Q: An exposed phenylalanine on a strand stands out at this site on a response regulator transcription factor from Bacteroidota.

The target sequence is: MNCIIVDDEPIARDILKTYIAQIPYLTLVASCEDAFEAMRILNEKEIDLIILDINMPRLSGFEMLRSLKKYPAVIITSAYGEFALEGFELSVIDYLLKPFSFPRFVQATEKAVNKGHDAAVPAQTTDHEDFVMVKSDKKLARILLKEIEYAEAYGNYIFIYRNTGDRIMSKQTLTQFEEQLPGNRFVRIHKSFVLSLTAVKYLEGNEITLNSRKLPIGKVYRDELMRRLY

The starting minibinder, 79 residues long, is: SPTIEPEQLALIKGMIDESFEKFRRTRDAAYLRDALQFLKFLYTLYKYDPRARRVFEEGFEEFLELLGEYREDQAAKAQ

Folding the sequences together gives this model.
Amino acid sequence: MNCIIVDDEPIARDILKTYIAQIPYLTLVASCEDAFEAMRILNEKEIDLIILDINMPRLSGFEMLRSLKKYPAVIITSAYGEFALEGFELSVIDYLLKPFSFPRFVQATEKAVNKGHDAAVPAQTTDHEDFVMVKSDKKLARILLKEIEYAEAYGNYIFIYRNTGDRIMSKQTLTQFEEQLPGNRFVRIHKSFVLSLTAVKYLEGNEITLNSRKLPIGKVYRDELMRRLY
Amino acid sequence: SPTIEPEQLALIKGMIDESFEKFRRTRDAAYLRDALQFLKFLYTLYKYDPRARRVFEEGFEEFLELLGEYREDQAAKAQ
């Protein structure tokens, strides 16, 4: 299998080069320091496996994967403090926490040989309800995703508006709340608003209409929103 | 401030452990999704609460192990 390393840290690349050299079914084609170098090589050569660090300057590993129409097998690497849960919503072979051992790396590469598809945590039937946990007024609240219409930033708090007609106040940033939500169901439309795609009635000009009200669309958020709606 | 009461942390840890137990018993991936949602909540506290960080790290390592087992089961069924 032809593989590439994509990691901005030289030491991390050197460890992976040492590991790959010991694995007879792998051939290292390139050791890339950023996503742009990696995308150039993916265009020029047939690559079977990408070993991809998530935290890179300018373009993250997830942003790189989302920009590709097709990509080969991917093993994601990350440190605990740089932990990104988005990888479990993408089709990847494995997720390695740094520091990882050689046996753990071999196990991950063996999965790539066996063509383990659908590396994301699989969706379940409609009988199982997805949720998010939030802290509200010293209590933990379990909020069903299907109940969330939108969330609004308000100072150091957010208000989570539910289709049941109430709202929940939580002390956190809108960005922190957005990171807990699945990216395929929710979208940021404004510095102050995150909404459920299922709550959208229609879009007109710079406003989006929900069941309960109209919300403004921020200029910088419009392109992503349009990609998600169409 | 992004902290959690010890009793609430114990409750979340119990929910994660219960989700893993249900997955082991049923092999239903929905319980891995449940565990991941509790882990996502703990991750919001990761930088600010050392106890939540520890519970997160331990739970996430187990999550990855079980996710690996689930993927192997699915590969075997596809043969």

How do they meet?

A: All structures and binding effects here come from computation, not laboratory measurement. The binder's second helix covers that residue, target Phe131, and nearby Met133. Its third helix lies against target Phe83, Phe88 and Tyr95. Each trial modifies the working design, meaning the best so far.

Q: The first trial combines Tyr31Glu, Gln37Glu and Phe41Leu in helix 2 with Arg71Glu in helix 3. Binder Tyr31 grazes target His128, Gln37 rests on Phe131, Phe41 covers Met133, Val134 and Leu140, and Arg71 hydrogen-bonds to the Ala119 backbone. Is this bad news for binding?

A: Yes, predicted binding suffers, and the starting design stays. The variant has no reliable placement on the target. Shrinking Phe41 and adding charge beside a hydrophobic patch may hurt, but no single replacement can be blamed.

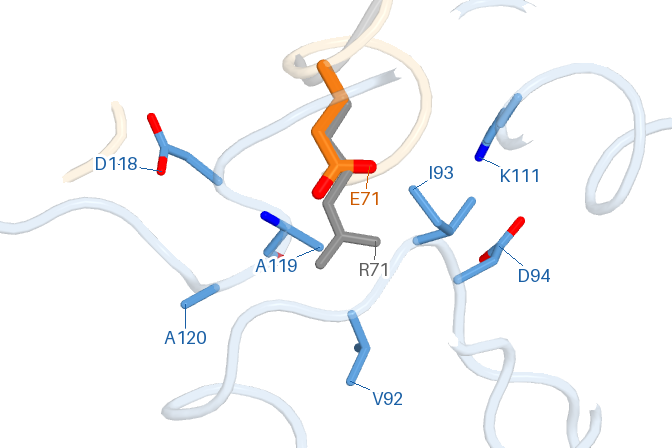
Arg71Glu is overlaid on the earlier pose near target Asp94 and Ala119, with the old side chain gray, the new one orange and target residues blue. Dashes in these pictures mark polar contacts in a single prediction; the discussion ignores those that don't recur across predictions.

Q: What would you expect from Ala30Asp, Asp34Ser, Tyr43Arg and Glu72Lys together? In helix 2, binder Ala30 touches target Gln124 and His128, Asp34 hydrogen-bonds to His128 and meets Phe131, and Tyr43 lies on Phe83, bonding to its backbone. In helix 3, Glu72 brushes target Gln107.

A: Expect roughly unchanged binding, so none is kept. Asp30 gains a hydrogen bond to target Thr125, Ser34 only skims its neighbors, Arg43 keeps just the backbone bond, and Lys72 has no lasting partner. Gains and losses may cancel.

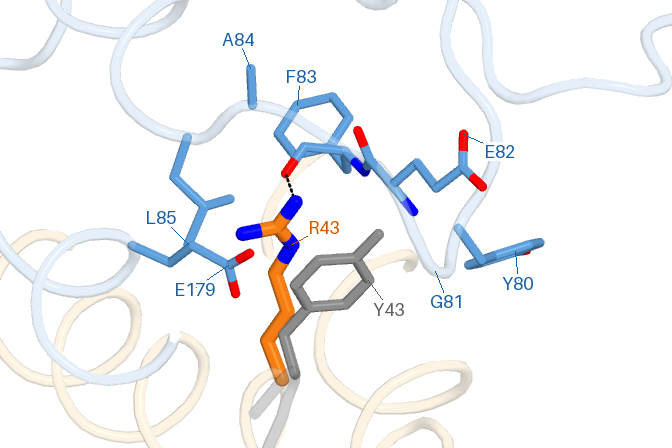
Tyr43Arg is shown with target Glu82, Phe83 and Leu85.

Q: Binder Leu67, in helix 3, touches target Phe88 and Val121. Does Leu67Trp strengthen or weaken the complex?

A: It does neither in the prediction, and leucine stays. Tryptophan keeps Phe88 but loses Val121, so the larger ring seems to find no extra surface in this pose.

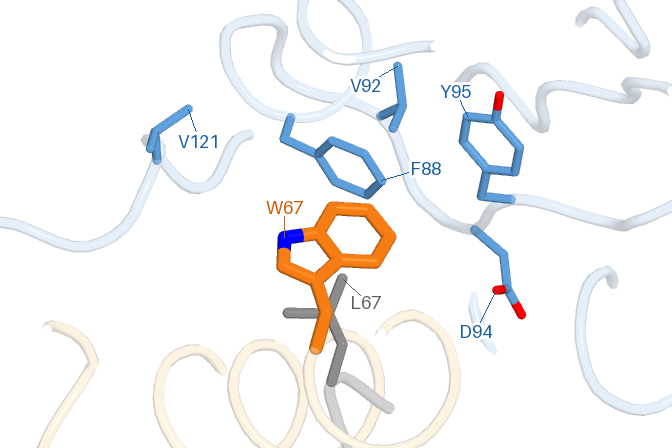
Leu67Trp is shown with target Phe88, Tyr95 and Val121.

Q: Is Arg71Glu alone bad news, given the arginine's hydrogen bond to the backbone of target Ala119?

A: No, the predicted news is neutral, and arginine stays. Glutamate gives up that bond and only grazes target Ala120. The bond appears dispensable, which suggests that the first trial's setback involves its other replacements.

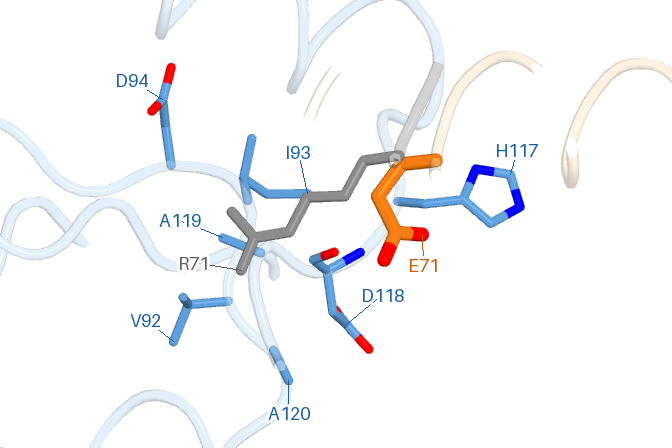
Arg71Glu is shown with target Asp94, Ala119 and Ala120.

Q: What would you expect from Gln8Glu, Ala30Lys, Gln37Ser and Phe38Tyr? Binder Gln8, in helix 1, touches target Leu140 and bonds to the Lys138 backbone. In helix 2, Ala30 meets target Gln124 and His128, Gln37 meets Phe131, and Phe38 meets Phe131 and Met133.

A: Expect about the same binding, so the set is dropped. Glu8 forms a salt bridge with target Lys135, Ser37 bonds to the Phe131 backbone, and Tyr38 keeps the same partners, while Lys30 loses contact. Helpful and harmful changes could be masking each other.

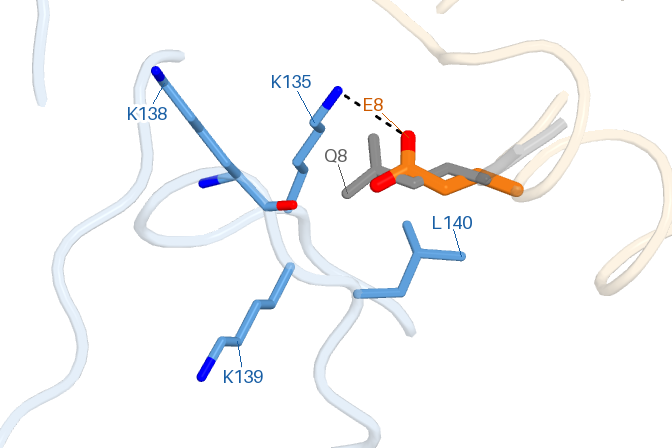
Gln8Glu is shown with target Lys135, Lys138 and Leu140.

Q: Binder Glu61, in helix 3, hydrogen-bonds to target Tyr80. Does Glu61Thr make the complex stronger or weaker?

A: Neither, as modelled, and it is not adopted. Threonine also bonds to Tyr80, so a hydroxyl apparently serves as well as a carboxylate.

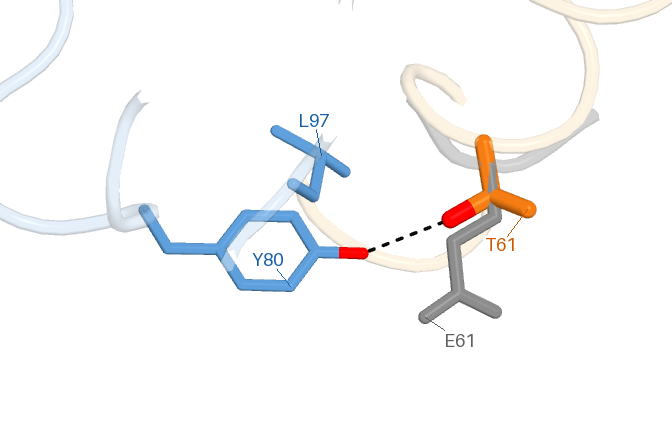
Glu61Thr is shown with target Tyr80 and Leu97.

Q: Binder Asp34 hydrogen-bonds to target His128 and sits against Phe131. Is Asp34Leu bad news for binding?

A: Yes, computed binding suffers, and aspartate stays. No dependable pose emerges to show new contacts. Serine is tolerated here in the second trial's combination, so the lost bond may not be the whole story. A bulky nonpolar side chain may fit poorly where small polar ones do.

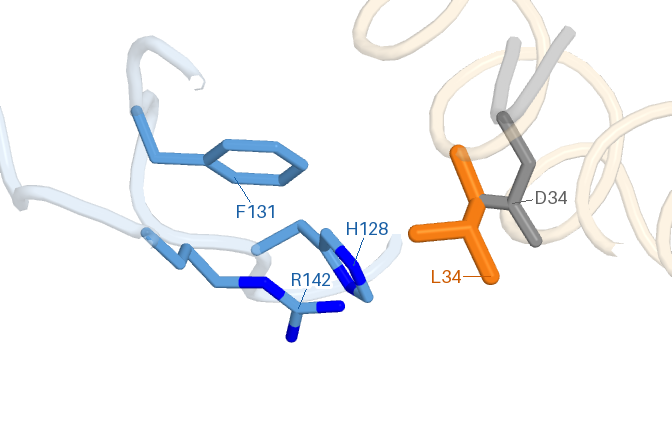
Asp34Leu is shown with target His128, Phe131 and Arg142.

Q: Binder Gln37 also lies against target Phe131. What would you expect from Gln37Ala?

A: Expect stronger binding, probably, and this becomes the working design. Alanine still touches Phe131, while binder Phe56 gains target Tyr80 and binder Leu67 gains Tyr95. A small, helix-favoring methyl group may let the binder settle without burying a polar group. The earlier glutamate and serine come with other replacements, so neither gives a clean comparison.

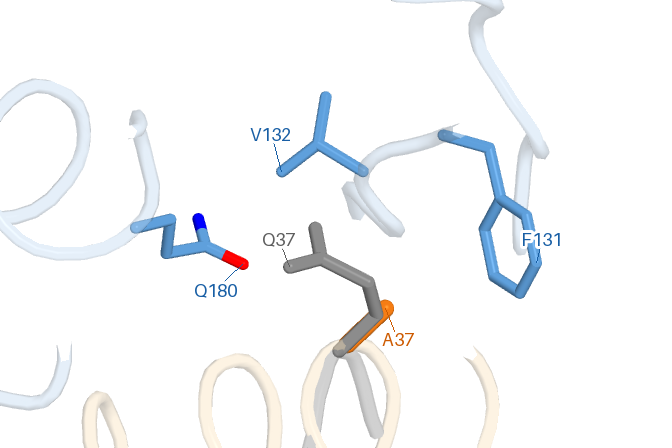
Gln37Ala is shown with target Phe131, Val132 and Gln180.

Q: Next door, binder Phe38 covers target Phe131 and Met133. Does Phe38Tyr alone strengthen or weaken the complex?

A: It is predicted to strengthen it, and it is carried forward. The ring keeps the same partners, and binder Asp34 ends up near the like-charged target Asp130, so the contacts do not explain the gain. In the fifth trial, the accompanying replacements or the absence of Ala37 may hide the benefit.

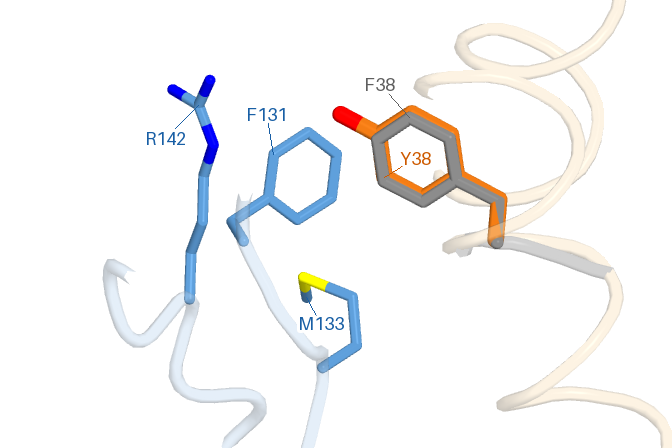
Phe38Tyr is shown with target Phe131, Met133 and Arg142.

Q: Now come Pro2Glu, Leu36Ala, Phe60Leu and Leu67Trp. Binder Pro2, in the opening loop, has no regular partner, and Leu36, in helix 2, skims target Phe88. In helix 3, Phe60 touches target Phe83, Leu85, Phe88 and Leu97, and Leu67 touches Phe88. Is this set bad news?

A: No, good news: predicted binding rises, and all four enter the working design. The binder shifts, and Trp67 spreads across target Ala84, Gly87, Phe88, Val92 and Tyr95. Leu60 meets target Gly81 and Leu85, Ala36 grazes Leu85, and Glu2 stays free. Binder Tyr43 gains a hydrogen bond to target Glu82, though binder Glu57 and Leu64 leave Tyr80 and Tyr95, respectively. Since tryptophan alone is neutral in the starting design, the smaller residues at 36 and 60 may let it settle, but the credit belongs to the group.

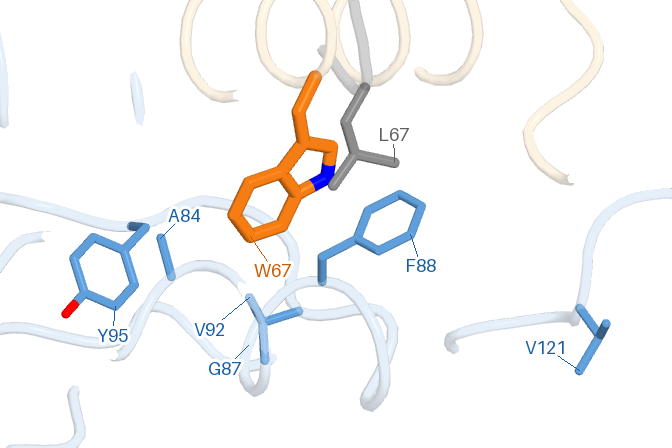
Leu67Trp is shown with target Ala84, Gly87, Phe88, Val92 and Tyr95.

Q: Binder Ala30 now nestles against target His128 and hydrogen-bonds to it through its own backbone. What would you expect from Ala30Lys?

A: Expect weaker binding, likely, so alanine stays. Lysine only brushes target Asp127, and binder Asp34 also loses its bond to His128. Lysine and aspartate are tolerated here in earlier combinations, so the preference for a small residue may depend on the shifted pose.

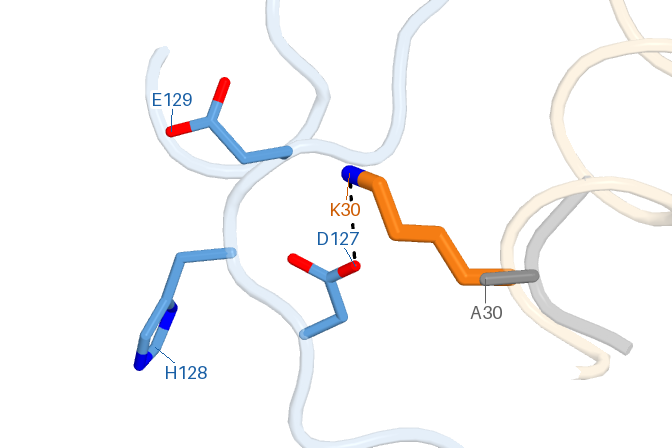
Ala30Lys is shown with target Asp127, His128 and Glu129.

Q: Binder Met15, in helix 1, makes no consistent contact with the target. Does Met15Leu strengthen or weaken the complex?

A: Neither, by the prediction, and methionine stays. Leucine is also off the interface, which probably explains why this conservative swap matters little.

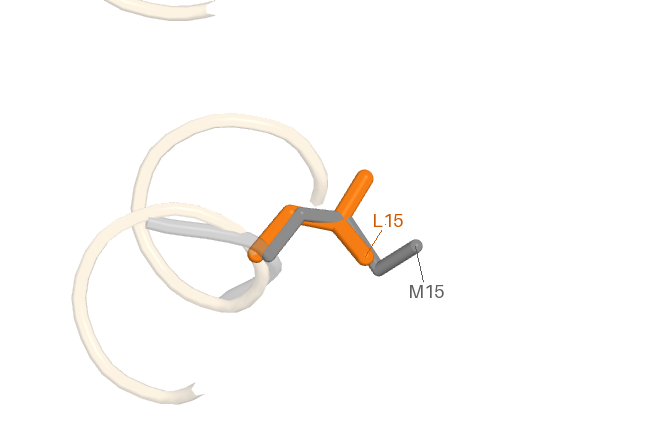
Met15Leu is shown with no target residue near enough to draw.

Q: Binder Phe63, in helix 3, leans on target Leu85 and Phe88. Is Phe63Val bad news?

A: No, it is neutral news for modelled binding, and it is not kept. Valine holds only Phe88, and binder Trp67 loses target Ala84. Among other adjustments, binder Ala36 reaches Phe88 and binder Gln8 bonds to Lys135, which may compensate.

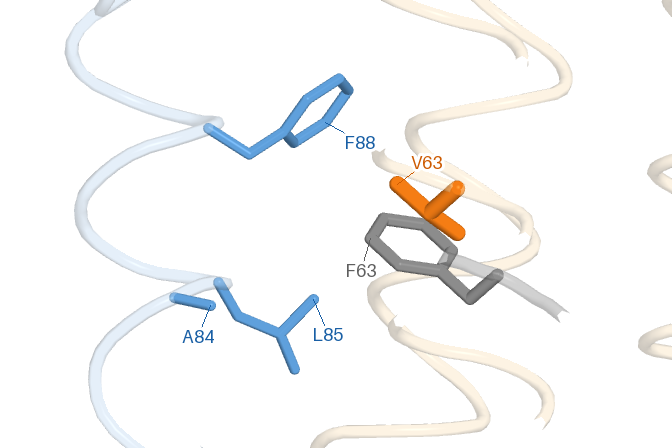
Phe63Val is shown with target Ala84, Leu85 and Phe88.

Q: Further along that helix, binder Tyr70 rests on target Pro122. What would you expect from Tyr70Phe?

A: Expect little change in binding, so tyrosine stays. Phenylalanine has no persistent target contact, suggesting that touching Pro122 contributes little.

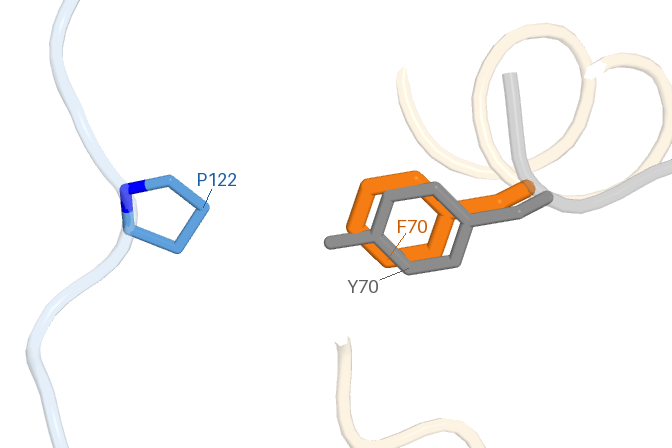
Tyr70Phe is shown with target Pro122.

Q: Binder Lys40, in helix 2, forms a salt bridge with target Glu89 and lies along Leu85 and Gln180. Does Lys40Pro strengthen or weaken the complex?

A: It weakens it greatly in the prediction, and lysine stays. The binder cannot be placed with confidence. Proline removes the charge and the long side chain, and it lacks the backbone NH that a helix uses, so it probably disturbs both the contacts and the helix carrying them.

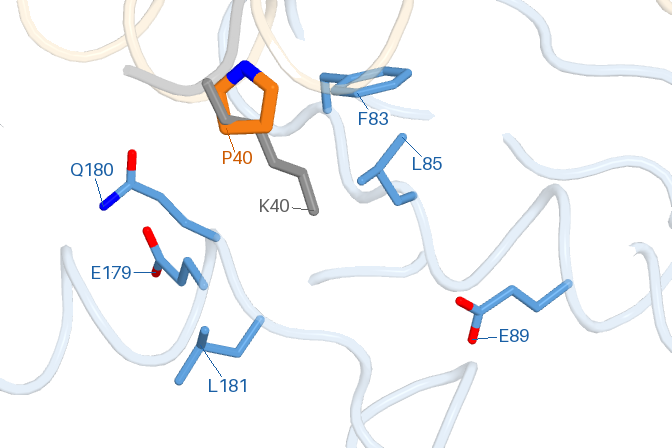
Lys40Pro is shown with target Leu85, Glu89 and Gln180.

Q: One turn along, binder Thr44 touches target Gln180. Is Thr44Ile bad news for binding?

A: No, good news: computed binding rises, and isoleucine is kept. It lies against target Gln176, Glu179 and Gln180, and its backbone bonds to Gln176. Binder Lys40 gains bonds to the backbones of Glu179 and Gln180, while binder Gln8 takes over from Thr3 in bonding to target Lys135. Isoleucine plausibly covers the carbon stems of these polar helix residues better than threonine does.

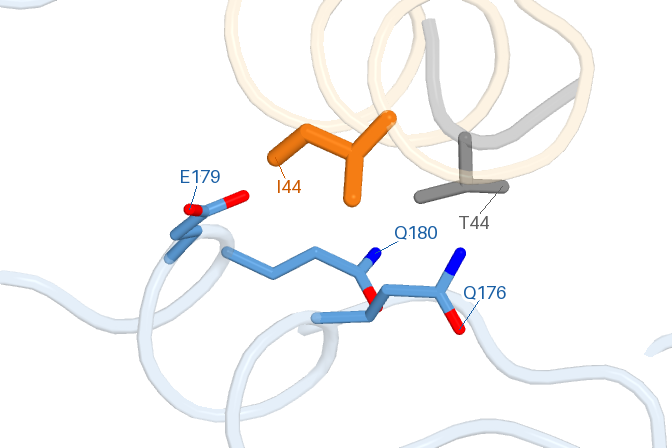
Thr44Ile is shown with target Gln176, Glu179 and Gln180.

Q: Which design comes out best overall?

A: The one carrying Pro2Glu, Leu36Ala, Gln37Ala, Phe38Tyr, Thr44Ile, Phe60Leu and Leu67Trp. It is predicted to bind far better than the start, with a confidently modelled interface.

Its sequence is: SETIEPEQLALIKGMIDESFEKFRRTRDAAYLRDAAAYLKFLYILYKYDPRARRVFEEGLEEFLELWGEYREDQAAKAQ

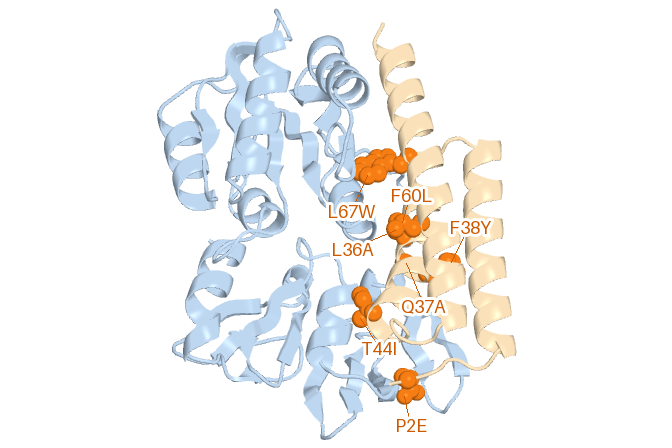
The whole final complex shows the target in pale blue, the binder in pale orange and side chains that differ from the start as orange spheres.

Q: What does this target want from a binder?

A: The predictions favor a second helix with small Ala37 and aromatic Tyr38 and Phe41 over the target's hydrophobic strand patch of Phe131, Met133 and Leu140. They favor compact Ala30 and small, polar Asp34 beside target His128, positively charged Lys40 reaching Glu89, and nonpolar Ile44 against the helix bearing Gln176 and Gln180. On the third helix, they favor Trp67 across target Phe88, Val92 and Tyr95, when accompanied by smaller residues at binder positions 36 and 60.

They disfavor proline at 40 most strongly, and also leucine at 34 and, in the final pose, lysine at 30. Single replacements at 15, 61, 63, 70 and 71 make little predicted difference in the designs where they are tried.